The binding site on this DUF86 domain-containing protein from Clostridia poses a problem of mixed chemistry. Its largely helical surface sets aliphatic and aromatic side chains among charged ones, so a binder must cover nonpolar patches without stripping water from polar groups that then find no partner. The binders compared here are a ranked series of nanobody (VHH) variants. All structures and effects come from computational prediction, and none has been confirmed by experiment.

Target sequence: MDDTFQVIQEKLVRMLEHINELKQLSSCTYEEYVHDIKLKYAIERLLQLIVDLALDINNMILAYLKRPPASDYFNSFIDLSEIGILDVDFAVKIAPASGLRNRLVHQYEKIDDKIVYNSVKMTIEDFSKYVDIISRYIGV

Starting nanobody: QLQLVESGGGLVQAGGSMRLSCAASGSVTDFTSGWHRQAPGKQRELVAAINENFTYYDDSVKGRFTISRDNTKNTVYLQMNSLKVEDTAVYYCARYSYLGDNSEYWGQGTQVTVSS

In silico complex, binder last:
Amino acid sequence: MDDTFQVIQEKLVRMLEHINELKQLSSCTYEEYVHDIKLKYAIERLLQLIVDLALDINNMILAYLKRPPASDYFNSFIDLSEIGILDVDFAVKIAPASGLRNRLVHQYEKIDDKIVYNSVKMTIEDFSKYVDIISRYIGV
Amino acid sequence: QLQLVESGGGLVQAGGSMRLSCAASGSVTDFTSGWHRQAPGKQRELVAAINENFTYYDDSVKGRFTISRDNTKNTVYLQMNSLKVEDTAVYYCARYSYLGDNSEYWGQGTQVTVSS
């Protein structure tokens, strides 16, 4: 296995671990989520870690294929669709996760609890599919 | 909840033009907008998409279709020129976001029929 693909595989394993942790936490009700600050921090961090791993992987693949780096986080997903690794329908659906990640990382104002809570299911579904697609691409 | 309503479909002769509109009942901020179509017996396919950072067109429509948006009217448009019989389909607008209550929102669709 190529050294780049070995690093990507390690990142995919870590992403899957974070998805599973997020699944375990996602059984809470919105009311439970709003009133448990430890749960809020854990969920926000897991969301950020999952998206950051995907952004790293996207740019590692582009570099491996000797393509220009993506112009921004959103376009890193679109660029993978242009080279045929992601279906364009899936890319336009998952790329907005970059906006959630930016809100979680760069905002000192608290993000709306409802937005974060609603994003949990979206993230689990989309990034589980992302793991499957990239795993097949690198041959694991 | 964001709601999307398409309009502008109908019957048109091959070679003609038509503009579809997709009005939204909510904020337009930070959404990716797309137009999909589904011909009878076929899978729905993405035709065009737009946000502040990119524009996408399927190869079958490049040079003939133009997606655009008007944030003051909270509306996304699909201008379709040089229409072909193969463009006959139900056209759906969609929006995608992680900052809403759903990851994707869909209109009910509008029929476009291109006659020879």
């Amino acid at each position: 296995m190529d050294d780049t693909f070995q690093v990507i595989q390690e990142k995919l394993v870590r992403m899957l671990e974070h998805i599973n942790e997020l699944k375990q936490l996602s059984s809470c009700t919105y009311e439970e989520y709003v009133h448990d600050i430890k749960l809020k921090y854990a969920i926000e961090r897991l969301l950020q870690l999952i998206v950051d791993l995907a952004l790293d992987i996207n740019n590692m693949i582009l570099a491996y294929l000797k393509r220009p780096p993506a112009s921004d986080y959103f376009n890193s997903f679109i660029d993978l669709s242009e080279i045929g690794i992601l279906d364009v329908d899936f890319a336009v659906k998952i790329a907005p996760a970059s906006g959630l990640r930016n809100r979680l990382v760069h905002q000192y104002e608290k993000i709306d609890d409802k937005i974060v809570y609603n994003s949990v299911k979206m993230t689990i579904e989309d990034f589980s599919k992302y793991v499957d697609i990239i795993s097949r691409y690198i041959g694991v | 909840q964001l709601q999307l309503v398409e309009s502008g479909g109908g019957l048109v002769q091959a070679g003609g033009s038509m503009r579809l509109s997709c009005a939204a009942s909510g904020s337009v901020t930070d959404f990716t907008s797309g137009w999909h179509r589904q011909a009878p017996g076929k899978q729905r396919e993405l035709v065009a998409a737009i946000n502040e950072n990119f524009t996408y067109y399927d190869d079958s429509v490049k040079g003939r279709f133009t997606i655009s948006r008007d944030n003051t009217k909270n509306t996304v448009y699909l201008q379709m020129n040089s229409l072909k019989v193969e463009d006959t389909a139900v056209y759906y607008c969609a929006r995608y976001s992680y900052l809403g209550d759903n990851s994707e929102y869909w209109g009910q669709g509008t029929q476009v029929t291109v006659s020879s």

Residues are numbered sequentially along each chain, without an antibody numbering scheme. At the start, the binder's CDR1 and CDR2 loops meet target Phe74, framework residues rest on target Val88 and Val92, and CDR3 covers a surface that includes target Pro96, Leu100 and Met122. Each round alters the best design so far and is judged against it.

## Round 1: L99W

Binder Leu99, in CDR3, lies against target Leu100, Arg103 and Ile115. Its replacement by tryptophan greatly weakens predicted affinity, and leucine stays. No reliable binding arrangement emerges for the variant, which suggests that the indole is too large for this space.

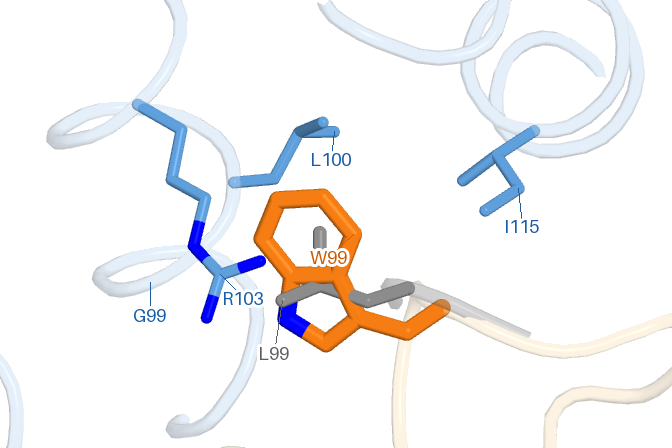
L99W, with the old side chain in gray, the new one in orange, and target Gly99, Leu100, Arg103 and Ile115 in blue. These views use one predicted model apiece and draw its polar contacts as dashes; a bond that most other predictions lack is treated as absent in the text.

## Round 2: F54N+S97T

Binder Phe54, in CDR2, rests on target Phe74 and Ile78, while Ser97, in CDR3, only grazes target Pro96 and Met122. As far as predicted binding goes, the pair of replacements is beneficial, and both are carried forward.

Asn54 hydrogen-bonds to target Asn75, and Thr97 remains at the margin. Elsewhere, binder Thr29 gains a hydrogen bond to target Arg103. Binder Tyr98 adds contacts with target Ile94 and Phe127 but loses its hydrogen bond to the Met122 backbone, and binder Glu104 leaves target Lys93. The gain could reflect the new polar pairing or a resettled CDR3, so neither replacement can be credited alone.

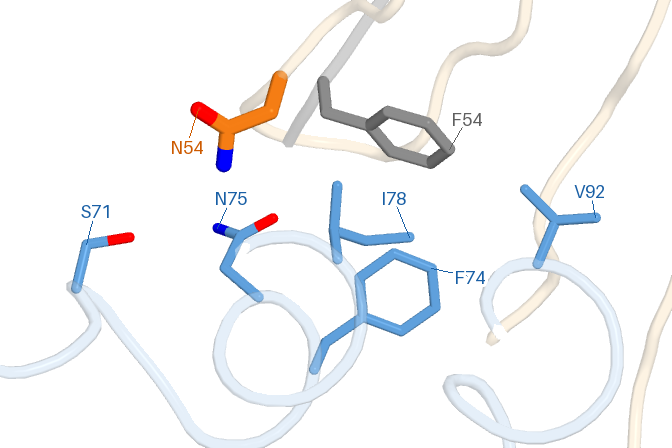
F54N beside target Phe74, Asn75 and Ile78.

## Round 3: N51Y

Binder Asn51, in CDR2, contacts the ring of target Phe74. Tyrosine makes little difference to computed affinity and is not adopted. It meets the same ring, while the bond from binder Thr29 to target Arg103 and the contact of binder Tyr98 with target Phe127 disappear. Those losses may offset any benefit from pairing two aromatic rings.

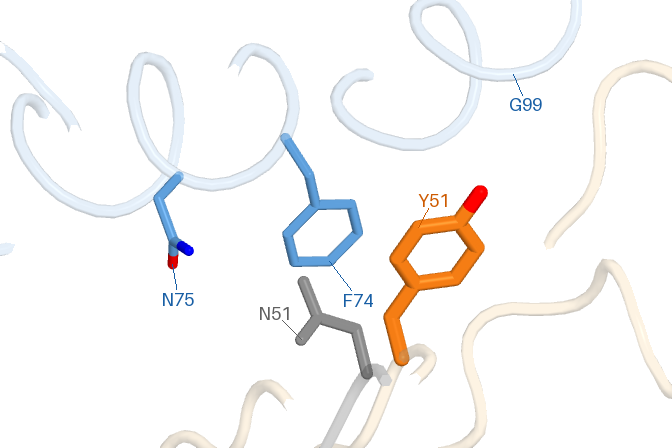
N51Y with target Phe74, Asn75 and Gly99.

## Round 4: L99I

Binder Leu99, in contact with target Leu100, Arg103 and Ile115, is exchanged for its isomer. Modelled affinity falls sharply, and leucine is retained. Isoleucine reaches the same partners, although binder Tyr98 loses touch with target Phe127. The contacts hardly explain so large an effect, but branching at the beta carbon may fit the loop poorly.

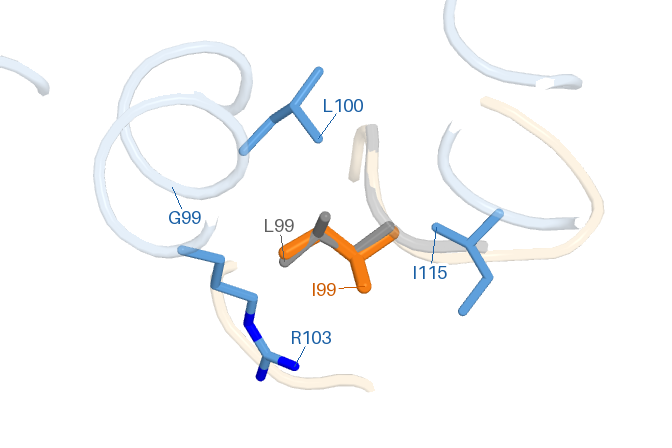
L99I among target Leu100, Arg103 and Ile115.

## Round 5: N54D

Binder Asn54 touches and hydrogen-bonds to target Asn75, and aspartate offers a similar shape with a negative charge. For predicted binding the replacement is about neutral, so asparagine remains. Asp54 keeps the hydrogen bond while sitting near the like charge of target Asp72. Any repulsion appears to be tolerated, perhaps because water screens it.

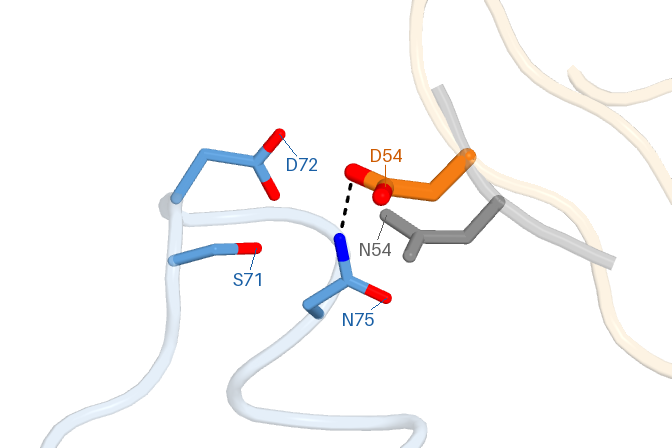
N54D near target Ser71, Asp72 and Asn75.

## Round 6: Y98F

Binder Tyr98, in CDR3, nestles among target Ile94, Pro96, Ala97, Leu100, Met122, Asp126 and Phe127, and hydrogen-bonds to Asp126. Removing its hydroxyl brings a large predicted loss of affinity, and tyrosine stays. Phe98 lacks the hydrogen bond and touches only target Pro96, Ala97 and Met122. The hydroxyl probably both satisfies the carboxylate and helps seat the ring.

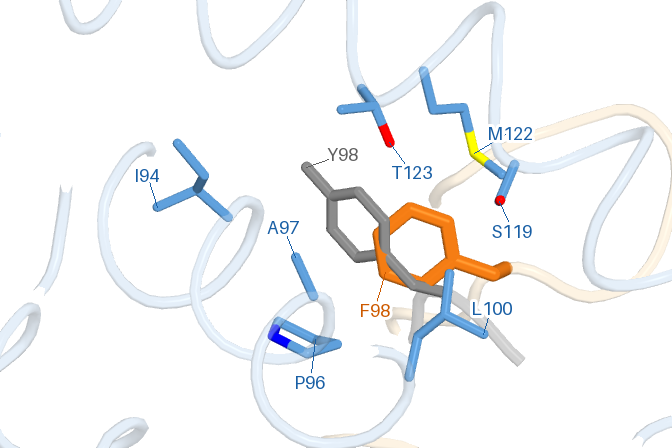
Y98F with target Ile94, Pro96, Ala97, Leu100 and Met122.

## Round 7: L99D

This replacement puts a carboxylate where binder Leu99 meets target Leu100, Arg103 and Ile115. It weakens computed affinity and is set aside.

Asp99 forms a salt bridge with target Arg103 and still touches Ile115, but no longer reaches Leu100. Binder Asp30 also comes against target Arg103, while binder Tyr98 parts from target Phe127. The ion pair may repay some of the lost nonpolar contact, which would explain a smaller penalty than with tryptophan or isoleucine. Aspartate also shares leucine's unbranched beta carbon.

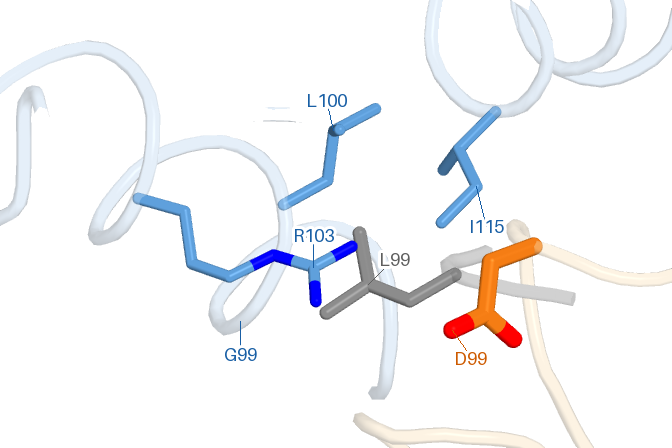
L99D beside target Leu100, Arg103 and Ile115.

## Round 8: N53V

Binder Asn53, in CDR2, makes only glancing contact with target Asp72. In terms of modelled binding, valine is beneficial, and it joins the best design so far. Val53 is just as peripheral, so the contacts do not account for the gain. An effect on the loop's preferred shape is one possibility.

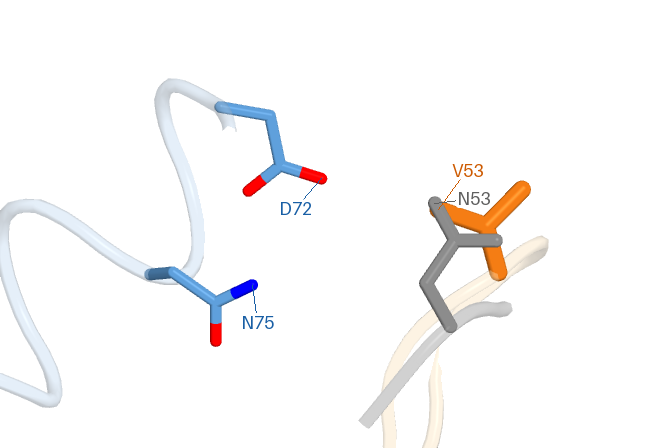
N53V near target Asp72 and Asn75.

## Round 9: Y98G+S103M

Two CDR3 residues change together: Tyr98, which spans the target surface around Pro96 and bonds to Asp126, and Ser103, which touches target Met122. The prediction is a severe loss of affinity, and neither replacement is kept. The variant cannot be placed on the target with confidence. Losing the ring and loosening the backbone is a plausible cause, but the longer side chain at 103 may contribute.

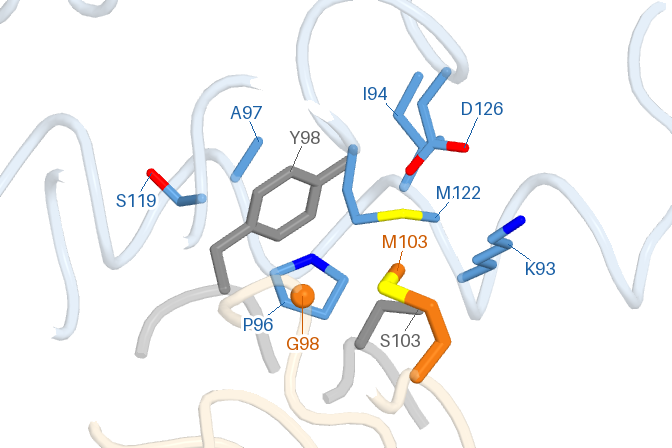
Y98G+S103M with target Lys93, Pro96, Met122 and Asp126.

## Round 10: Y98F

Phenylalanine is now tried in the design carrying Val53, where binder Tyr98 has the same broad footing and the hydrogen bond to target Asp126. It greatly lowers expected affinity here too, and tyrosine remains. This time the ring holds target Ile94 and Leu100 as well as Pro96, Ala97 and Met122, but still misses Asp126 and Phe127. Since fuller packing does not rescue it, the hydrogen bond looks important in itself.

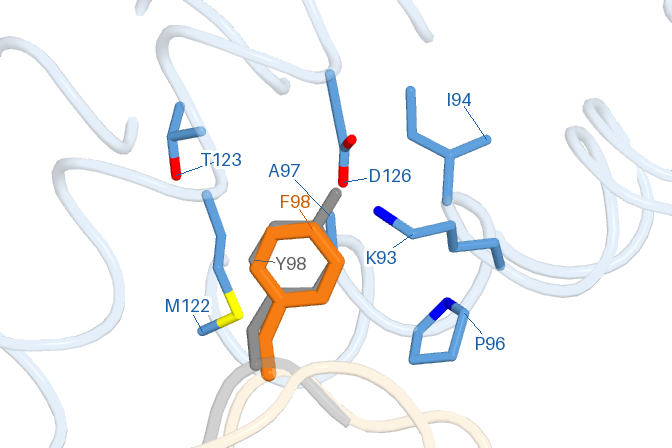
Y98F among target Ile94, Pro96, Ala97, Met122 and Asp126.

## Round 11: S103L

Binder Ser103, a small polar neighbor of target Met122, becomes leucine. For predicted binding this is strongly detrimental, and serine is kept. Leu103 retains target Met122 and also reaches Lys93, so added contact need not mean a better fit. Its bulk may crowd CDR3, or the serine hydroxyl may help organize the loop.

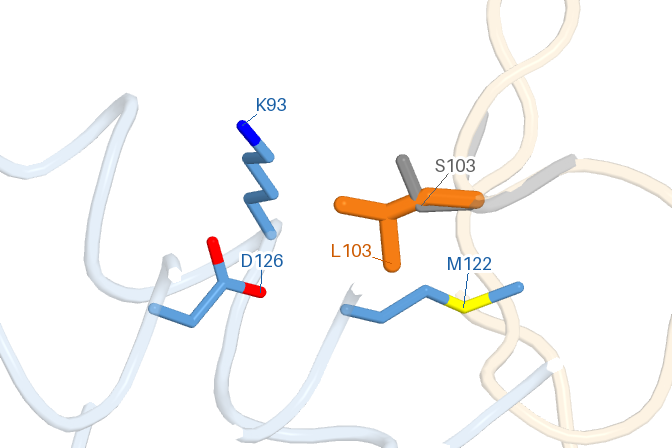
S103L beside target Lys93, Met122 and Asp126.

## Round 12: N54S

In the best design so far, binder Asn54 hydrogen-bonds to target Asp72 and Asn75 and lies against Phe74 and Asn75. Serine registers as essentially no change in computed affinity and is not taken forward. Ser54 preserves both hydrogen bonds and the contact with target Phe74. Together with the aspartate result, this suggests that several small hydrogen-bonding side chains can serve here.

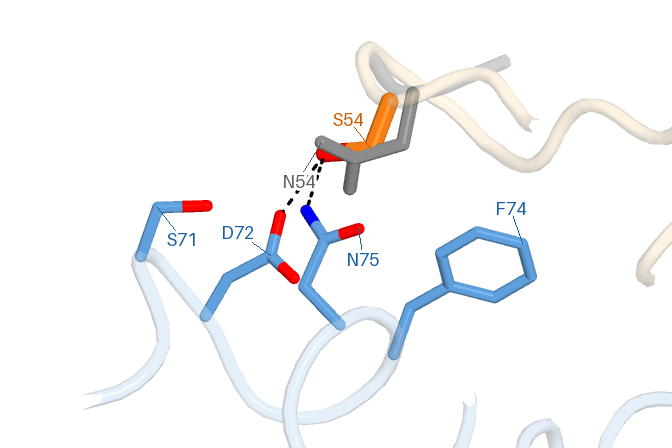
N54S with target Asp72, Phe74 and Asn75.

## Round 13: Y96M

Binder Tyr96, in CDR3, leans on target Val92 and Lys93. Methionine weakens predicted affinity by a wide margin, so tyrosine stays. No dependable complex is obtained. A flat, rigid ring may cover the valine and the lysine's hydrocarbon stem in a way that a flexible chain cannot.

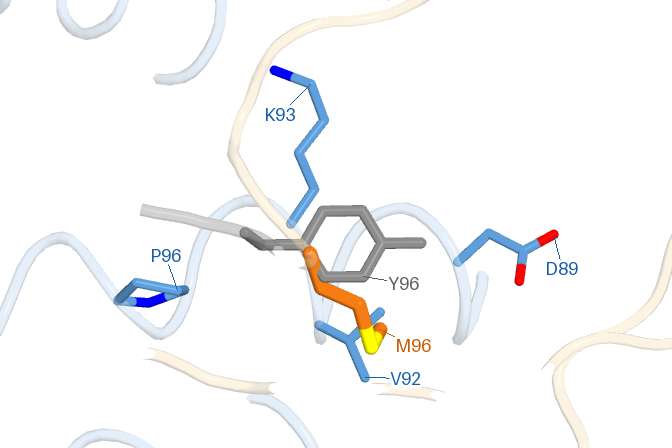
Y96M, laid onto the earlier design's pose, with target Asp89, Val92, Lys93 and Pro96.

## Round 14: G100I

Binder Gly100, in CDR3, merely brushes target Ile115 and Met122. As far as modelled binding goes, isoleucine is highly detrimental, and glycine is retained. The new residue engages the target no more closely, and binder Tyr98 loses its packing against target Asp126. The loop may need a backbone geometry that is easy for glycine and strained for a beta-branched residue.

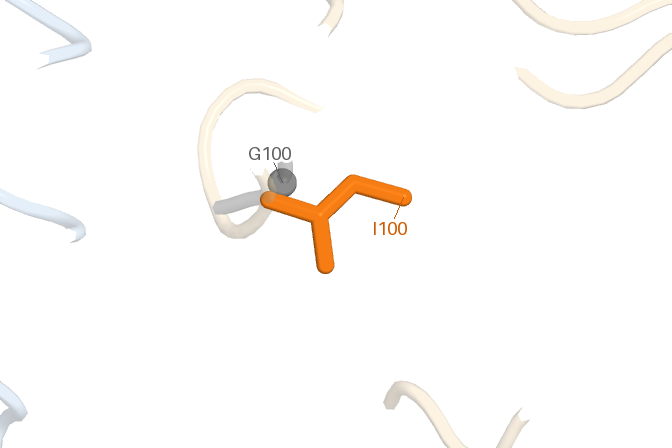
G100I, with no target residue near enough to be drawn.

## Round 15: S103W

Tryptophan takes the place of binder Ser103 next to target Met122. A large drop in affinity is predicted, and the replacement is discarded. Trp103 touches target Lys121 as well as Met122. An aliphatic and an aromatic residue have now each added a contact and fared much worse, consistent with a need for something small or polar here.

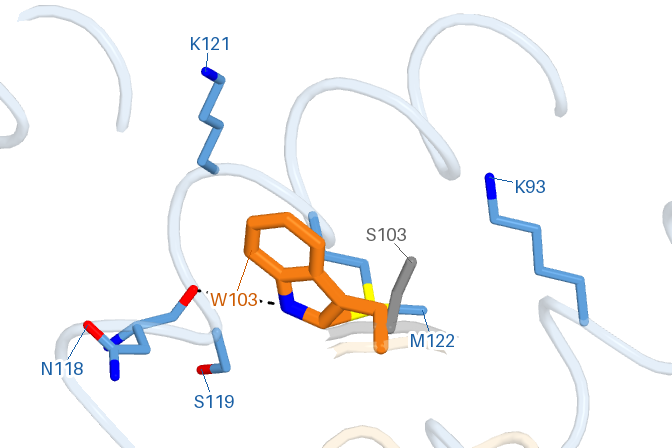
S103W near target Lys93, Lys121 and Met122.

## Round 16: Y98W+L99M

Binder Tyr98 covers the target patch around Pro96 and bonds to Asp126, while its neighbor Leu99 meets target Leu100, Arg103 and Ile115. Replacing both greatly reduces computed affinity, and both original residues stay. The binding geometry is too uncertain to read. Tryptophan probably cannot reproduce the placement of the phenol, but its effect cannot be separated from that of methionine.

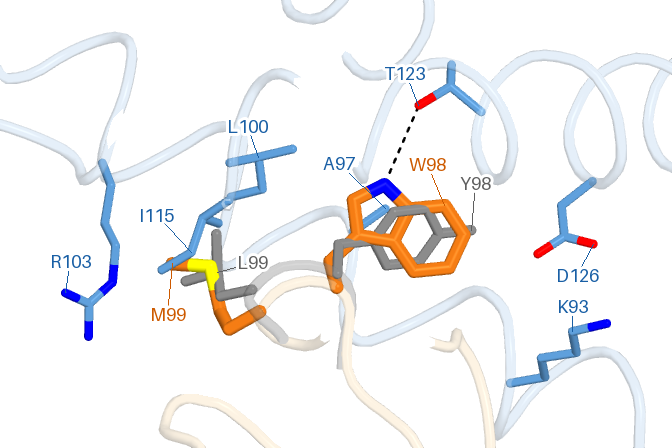
Y98W+L99M with target Ala97, Leu100, Arg103, Ile115 and Asp126.

## Round 17: L99I

Isoleucine is tried in the Val53 background, where binder Leu99 still rests on target Leu100, Arg103 and Ile115. The effect on predicted binding is again strongly unfavorable, and leucine remains. Ile99 keeps those partners, but binder Thr29 loses its bond to target Arg103, and binder Asn54 slips off target Phe74. The secondary losses differ from those in round 4, which points to side-chain shape as the likely common cause.

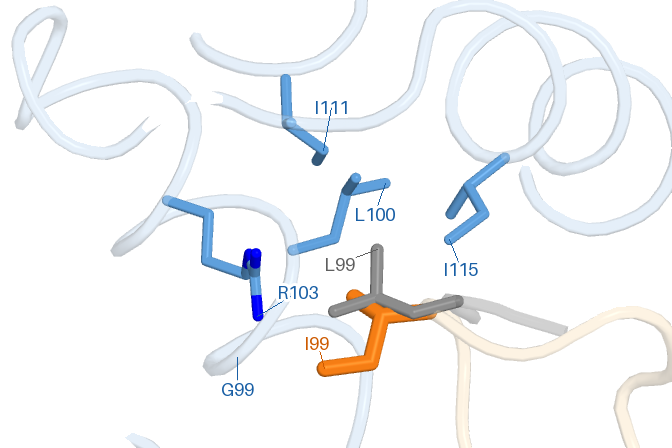
L99I with target Leu100, Arg103, Ile111 and Ile115.

## Round 18: T32V

Binder Thr32, in CDR1, sits against target Phe74, and valine swaps its hydroxyl for a methyl group. The result is a predicted gain in affinity, and the replacement is kept. Val32 touches both target Phe74 and Pro96, and binder Asn51 acquires a hydrogen bond to target Asp72. A wholly nonpolar side chain of similar size probably suits the space between these rings better.

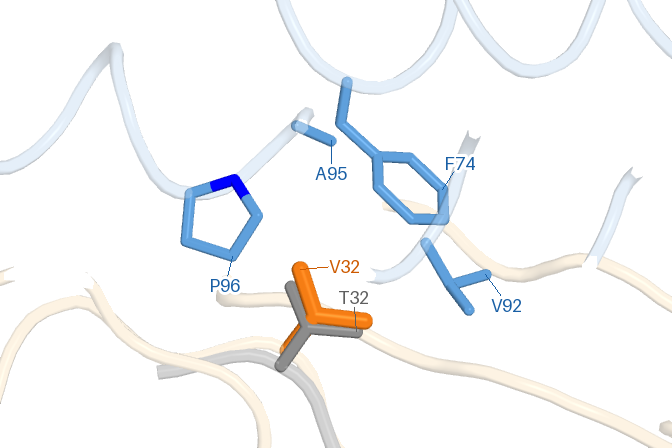
T32V among target Phe74, Val92, Ala95 and Pro96.

## What the site favors

The best design overall carries T32V+N53V+F54N+S97T, and its predicted binding is far better than that of the starting nanobody, with a confidently modelled interface.

Final nanobody: QLQLVESGGGLVQAGGSMRLSCAASGSVTDFVSGWHRQAPGKQRELVAAINEVNTYYDDSVKGRFTISRDNTKNTVYLQMNSLKVEDTAVYYCARYTYLGDNSEYWGQGTQVTVSS

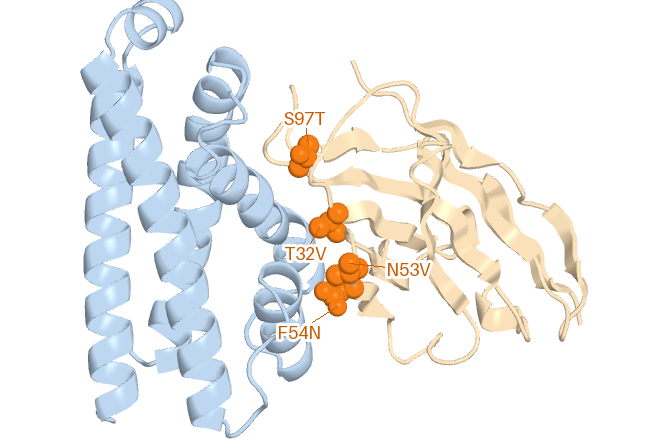
The whole final complex, with the target in pale blue, the binder in pale orange and the side chains that differ from the start as orange spheres.

The predictions favor a closely fitted CDR3 at the heart of the interface. Binder position 98 calls for tyrosine, with a ring for the target patch around Pro96 and Met122 and a hydroxyl for Asp126. Position 99 does best with leucine against target Leu100, Arg103 and Ile115, and position 96 with tyrosine over target Val92 and Lys93. Glycine at binder position 100 and serine at 103 are preferred to the bulkier residues tried.

Around this core, the predictions favor a compact nonpolar residue at binder position 32, valine at 53, and a small polar side chain at 54 that can hydrogen-bond to target Asn75, although the last was only examined together with Thr97. In the final model, binder Thr29 and Asp30 give target Arg103 a hydrogen bond and a salt bridge, and framework Leu46 and Tyr56 cover the area around target Val88, but none of these was varied. The changes to avoid, on the same computed evidence, are removing the hydroxyl at binder position 98, giving up the ring at 96, placing beta branching, a large ring or a negative charge at 99, and adding bulk at 100 or 103.